# A helical minibinder against a phasin

The surface covered by the binder ran along the helices of a phasin family protein from a Gammaproteobacteria bacterium. It was a long stretch of leucines and aromatic side chains, interspersed with serines and glutamines. The binder had 85 residues, arranged in three helices.

Target sequence: MFETVGRLNETNAQTFEKLTSVQMEIANLLFEGSTKQLQAWGNARDYSEILAAQSSLSEEYGRKFMDCAQQTLDVVTGARDAYTSLMEQNIEKATENFKRAAPTRAA

Starting binder sequence: PSKEKLEKLEKKLDKLKDELEALVDDESLGIPPEEGGKYIEQIFGYLKKVVKNAPDSVADPFMEFVEFQFKVLKKLLEKEAKKNN

Modelled complex:
């Protein structure tokens, strides 16, 4: 019981830490992207160059946000795998406890 | 994201795309129509990819980012269109 609660707490803490790190990167991308947008538009010589710069920024930041999406999925998948492993261990322990507790009753 | 959430976000992107298409059709900006259309499709292609594939914790701040950048871009293009007219 206490071992399972400890492992669950550790999994929750690791998951929270990793998700928080992704959210901090998203905040960084918002500031970085806004800065790059202003710089690119300030260097553009016509409106076609402004649209071209916007297309390049959309590609760059689309990729960076997709990396954040992949990191989020990896964290969620890792947490799900850890919880599944804990559940399998607890089912095995409960089955063993029932066998020990019920051998004279079940026959 | 949920089907309903995805439809909402795609509607927002389609509205922004239509607004940008209308702006770049203004001859006073000097944007060749083929180039304007190409860049708009590229921009919204990348934006839709994120919306379709990212969880809400990523897609929501991304959409706020996109809407803010578009608001600034729209004002820039509208201001220069009036100046040239």
């Amino acid at each position: 019981m206490f071992e399972t609660v400890g492992r669950l707490n550790e999994t929750n803490a690791q998951t929270f830490e990793k998700l928080t790190s992704v959210q901090m990167e998203i905040a960084n991308l918002l500031f970085e992207g806004s800065t790059k947008q202003l710089q690119a538009w300030g260097n553009a010589r016509d409106y076609s160059e402004i649209l071209a710069a916007q297309s390049s920024l959309s590609e760059e930041y689309g990729r960076k946000f997709m990396d954040c999406a992949q990191q989020t999925l990896d964290v969620v998948t890792g947490a799900r795998d850890a919880y599944t492993s804990l559940m399998e261990q607890n089912i095995e322990k409960a089955t063993e406890n029932f066998k020990r507790a019920a051998p004279t009753r079940a026959a | 994201p949920s089907k309903e959430k995805l439809e909402k976000l795609e509607k927002k992107l389609d509205k922004l795309k239509d607004e940008l298409e209308a702006l770049v059709d203004d001859e006073s900006l000097g944007i060749p129509p083929e180039e304007g259309g190409k860049y708009i499709e590229q921009i919204f292609g990348y934006l839709k990819k994120v919306v379709k594939n990212a969880p809400d914790s990523v897609a929501d701040p991304f959409m706020e980012f996109v809407e803010f950048q578009f608001k600034v871009l729209k004002k820039l293009l509208e201001k220069e269109a009036k100046k040239n007219n």

Every structure and outcome here was predicted by computer, and none was measured. Each variant was built on, and compared with, the best design so far, called the incumbent.

## 1. p.Ile43Met

We began in the binder's second helix, where Ile43 rested against the target's Gln54 and Ser55. With p.Ile43Met, predicted binding was reduced. Methionine kept those partners and also reached the target's Leu51 and Ser58, so wider contact was no guarantee of a gain. Its flexibility may have carried a cost in this setting.

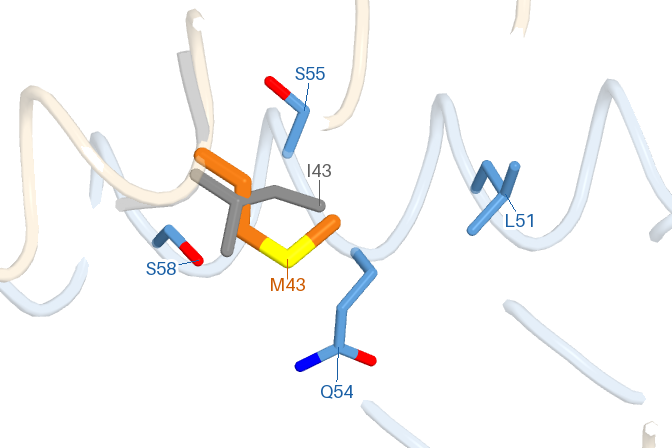
The p.Ile43Met change beside target Leu51, Gln54, Ser55 and Ser58, with the old side chain gray, the new one orange and the target's residues blue. The close-ups each come from a single predicted structure, whose polar contacts are dashed; the description keeps to bonds found in a majority of the models.

## 2. p.Pro55Ile

The binder's Pro55, in the loop before the third helix, lay against the target's Ala69 and Thr72. The p.Pro55Ile variant underperformed in silico. Isoleucine held on to Thr72 but lost Ala69, and the loop may also have missed the rigidity of proline's ring.

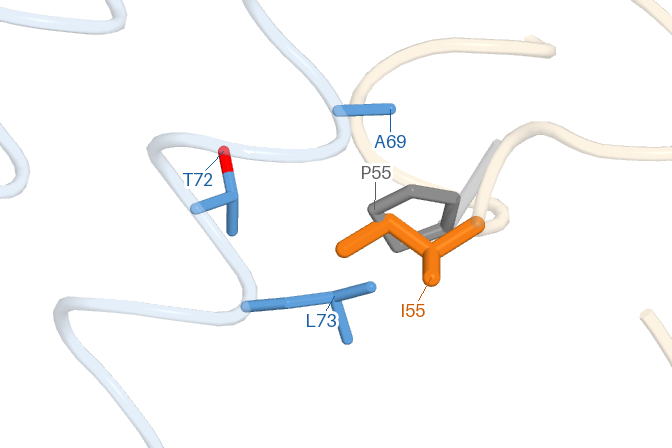
The p.Pro55Ile change with target Ala69, Thr72 and Leu73.

## 3. p.Leu20Tyr

In the binder's first helix, p.Leu20Tyr replaced a leucine that touched the target's Leu51. Predicted affinity was much lower. Yet tyrosine kept Leu51, leaned on the target's Gln54 and hydrogen-bonded to it, and fresh contacts appeared elsewhere. None of that explained the drop, though the bulky ring may have crowded the binder's own helices.

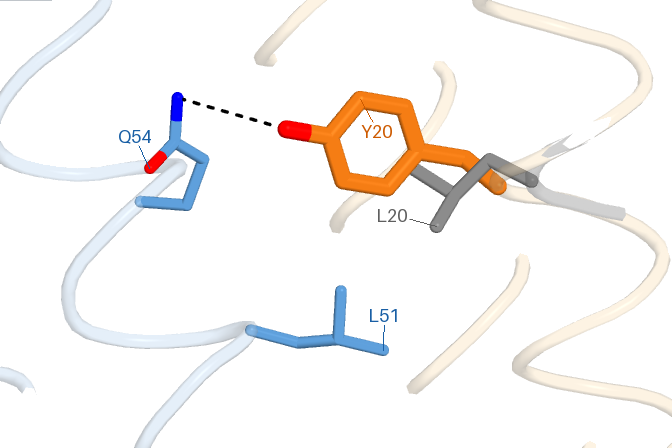
The p.Leu20Tyr change with target Leu51 and Gln54.

## 4. p.Gln42Asn

Gln42, on the binder's second helix, formed a hydrogen bond with the target's Ser55. Shortening it by one carbon, p.Gln42Asn, reduced predicted binding. Asparagine only grazed the serine: it offered the same amide, apparently without the necessary reach.

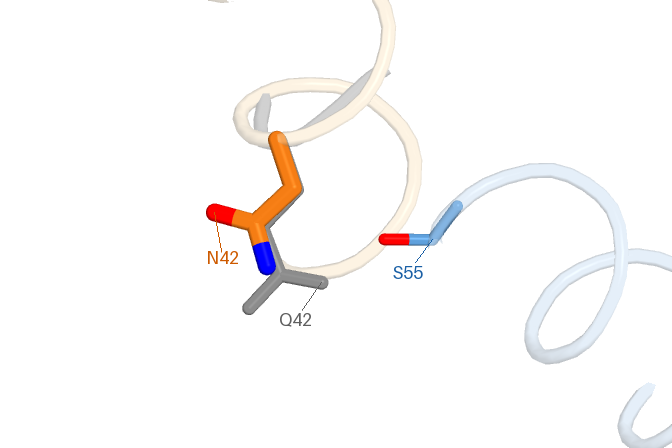
The p.Gln42Asn change with target Ser55.

## 5. p.Glu35Arg

Earlier in that helix, the binder's Glu35 was hydrogen-bonded to the target's Ser48, and p.Glu35Arg reversed its charge. The result was lower predicted affinity. Arginine scarcely met Ser48, and the bond was gone. A carboxylate readily accepts a hydrogen bond from a serine hydroxyl, and arginine, a longer side chain and a donor, probably could not take over that role.

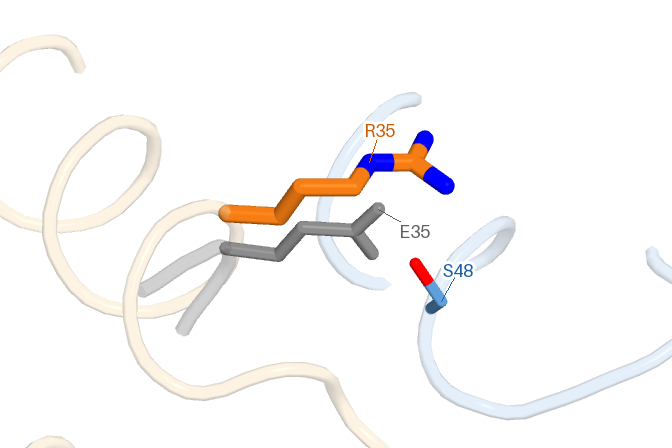
The p.Glu35Arg change with target Ser48.

## 6. p.Glu80Leu

Late in the binder's third helix, Glu80 both lay against the target's Tyr47 and hydrogen-bonded to it. Here p.Glu80Leu underperformed the incumbent in silico. Leucine still touched the tyrosine, but the hydrogen bond now involved backbone. This partly polar aromatic seemed to prefer a partner whose side chain could bond with it too.

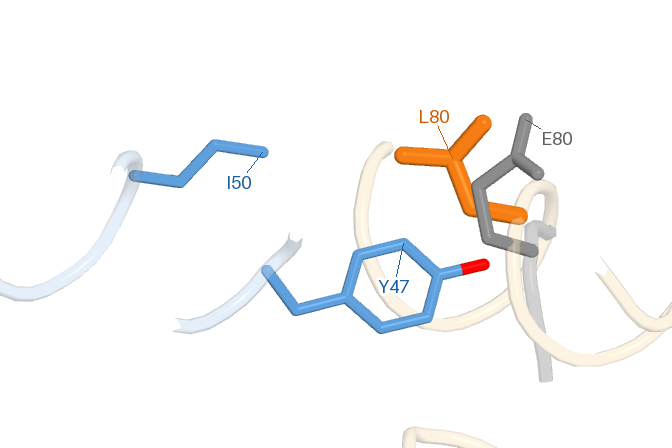
The p.Glu80Leu change with target Tyr47 and Ile50.

## 7. p.Tyr39Glu

Back on the second helix, the binder's Tyr39 covered the target's Leu51 and Ala52. After p.Tyr39Glu, predicted binding was sharply reduced. Glutamate kept both contacts and added a hydrogen bond to the target's Ser55, while the binder's Val58 parted from the target's Phe65. A charge beside a nonpolar patch may have been costly in this particular design.

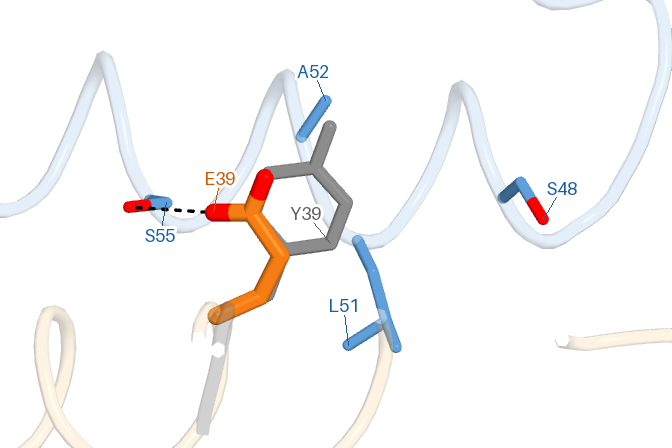
The p.Tyr39Glu change with target Ser48, Leu51, Ala52 and Ser55.

## 8. p.Tyr39Phe

With p.Tyr39Phe, the same binder tyrosine over target Leu51 and Ala52 lost only its hydroxyl. Predicted affinity was far lower. The binder could not be placed with confidence, so there were no reliable contacts to interpret. A ring alone seemed insufficient here, but the reason remained uncertain.

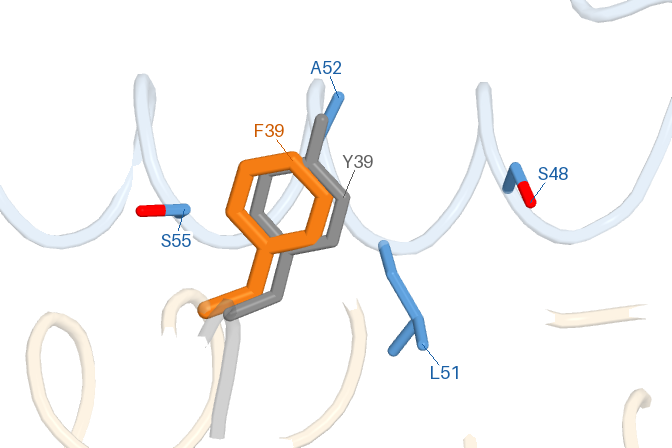
The p.Tyr39Phe change with target Ser48, Leu51, Ala52 and Ser55.

## 9. p.Ser57Gln

At the start of the binder's third helix, Ser57 made a backbone hydrogen bond with the target's Gln23. The change p.Ser57Gln left predicted binding essentially unchanged. The bond persisted, as one involving backbone often can, and the longer polar side chain found no new partner.

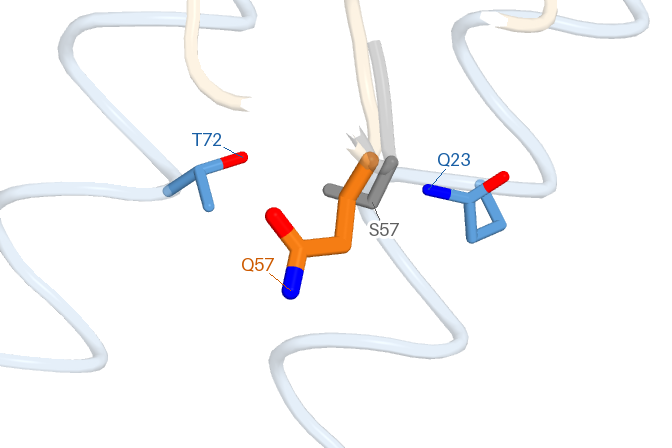
The p.Ser57Gln change with target Gln23 and Thr72.

## 10. p.Ser57Phe

Next, p.Ser57Phe put an aromatic ring in place of that serine, with its backbone bond to the target's Gln23. This variant outperformed the incumbent in silico and replaced it. Phenylalanine settled against the target's Val22 and Gln23, although the hydrogen bond disappeared and the binder's Val58 left the target's Ile26. Burying nonpolar surface probably supplied what neither serine nor glutamine had.

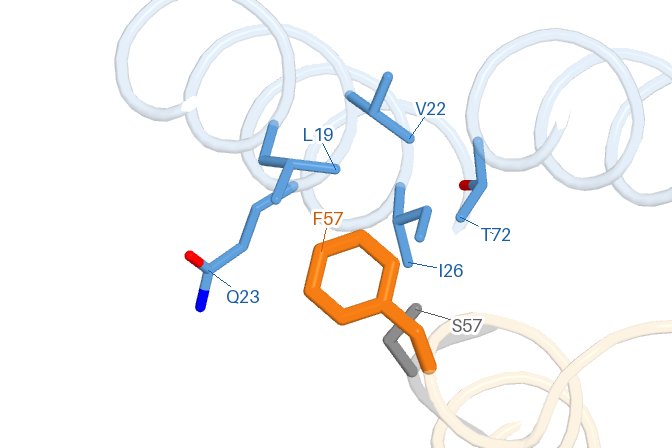
The p.Ser57Phe change with target Leu19, Val22, Gln23, Ile26 and Thr72.

## 11. p.Tyr39Asp

On the new incumbent, p.Tyr39Asp exchanged the binder tyrosine over target Leu51 and Ala52 for a short acid. Predicted binding was greatly reduced. Aspartate touched only Leu51, and distant contacts shifted, with the binder's Val58 trading the target's Phe65 for Ile26. In this background, the change may have unsettled how the whole binder sat.

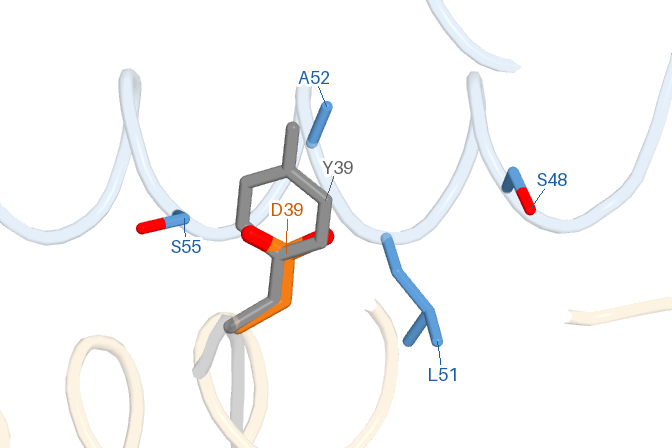
The p.Tyr39Asp change with target Ser48, Leu51, Ala52 and Ser55.

## 12. p.Val72Pro

Within the third helix, the binder's Val72 sat against the target's Trp41. With p.Val72Pro, predicted affinity was higher, and the change was carried forward alongside Phe57.

Proline kept the tryptophan contact, and the differences lay elsewhere. The binder's Gln69 gained backbone-mediated hydrogen bonds with the target's Gly33 and Gln37, and its Phe57 reached the target's Leu19, while its Phe65 left the target's Gly33. Proline usually disrupts a helix, but here a small bend may have seated the neighboring residues better.

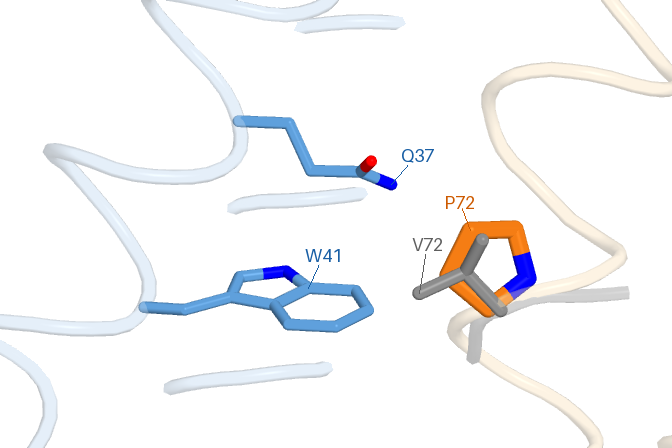
The p.Val72Pro change with target Gln37 and Trp41.

## 13. p.Leu73Gly

Next door, the binder's Leu73 contacted the target's Trp41 and Gln54, and p.Leu73Gly removed its side chain. The variant underperformed badly in silico. Glycine hardly reached Trp41, and the hydrogen bonds from binder Glu35 to target Ser48 and binder Gln69 to target Gln54 vanished. The change likely left a hollow and loosened a helix that already held a proline.

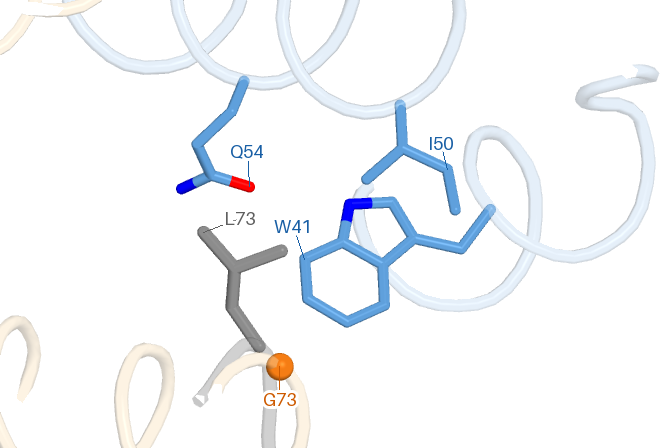
The p.Leu73Gly change with target Trp41, Ile50 and Gln54.

## 14. p.Leu77Val

A turn further on, the binder's Leu77 lay against the target's Tyr47. Predicted binding was reduced by p.Leu77Val. Valine only brushed the ring, and other contacts slipped, including binder Val24 with target Leu51 and binder Glu35 with target Ser48. The shorter side chain probably could not hold this end of the interface together as well.

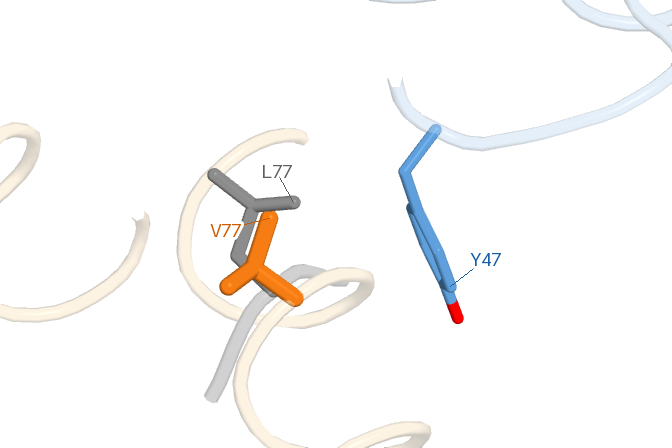
The p.Leu77Val change with target Tyr47.

## 15. p.Tyr39Asp

The change p.Tyr39Asp returned, now with Pro72 present, again replacing the binder tyrosine that covered target Leu51 and Ala52. This time predicted affinity was about the same, and the incumbent stayed. As before, aspartate touched only Leu51, while elsewhere the binder's Phe57 lost the target's Gln23. Local contacts did not explain the contrast with variant 11. Perhaps the proline-containing design depended less on Tyr39.

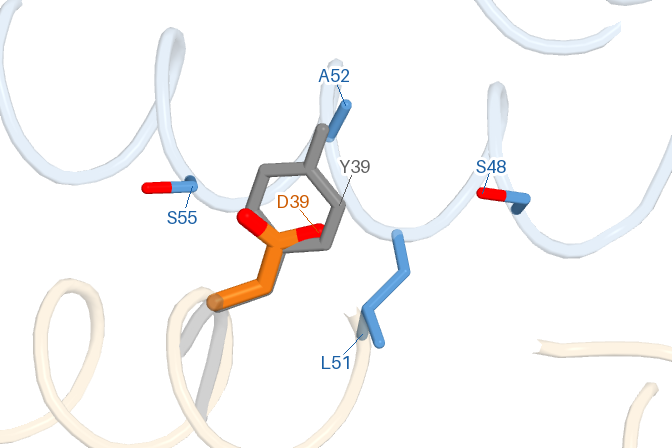
The p.Tyr39Asp change in the Pro72 background, with target Ser48, Leu51, Ala52 and Ser55.

## 16. p.Ile43Met

We also saw p.Ile43Met again, at the binder isoleucine resting on target Gln54 and Ser55. Predicted binding was effectively unchanged, so isoleucine remained. Methionine added the target's Leu51 and Ser58 just as in variant 1. The extra reach helped in neither setting, though the design with Phe57 and Pro72 appeared more forgiving.

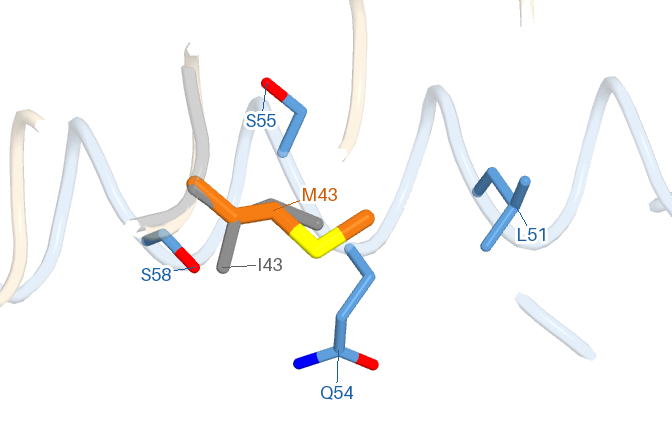
The p.Ile43Met change in the Phe57 and Pro72 background, with target Leu51, Gln54, Ser55 and Ser58.

## The best design

The best design was variant 12, which carried p.Ser57Phe and p.Val72Pro. It far outperformed the starting binder in silico, and its interface was predicted with confidence.

Final binder sequence: PSKEKLEKLEKKLDKLKDELEALVDDESLGIPPEEGGKYIEQIFGYLKKVVKNAPDFVADPFMEFVEFQFKPLKKLLEKEAKKNN

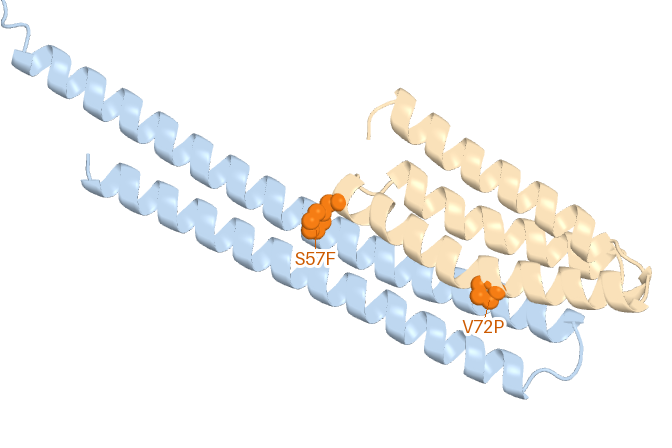
The whole final complex, with the target pale blue, the binder pale orange and the side chains that differ from the start as orange spheres.

## What the predictions favored

At one end of the site, the predictions favored a large nonpolar ring at binder position 57, against the target's Leu19, Val22, Gln23 and Thr72, with proline at position 55 nearby. Toward the other end, they favored proline at 72 and full-length leucines at 73 and 77, covering the target's Trp41 and Tyr47. Between them, binder Phe62, Phe65 and Gln69 met the target too, but were never varied.

Among the polar contacts, the preferred side chains had both the reach and the chemistry to hydrogen-bond: binder Glu35 to target Ser48, Gln42 to Ser55, and Glu80 to Tyr47. Around the target's Leu51 and Ser55, the safest binder residues were leucine at 20, tyrosine at 39 and isoleucine at 43, although the last two could be replaced, by aspartate and methionine respectively, once Phe57 and Pro72 were both present.

The predictions argued against trimming the leucines that met the target's aromatic rings, giving up those side-chain hydrogen bonds, and adding bulk at position 20 merely to gain contact. They also cautioned against assuming that a change would behave alike in every background.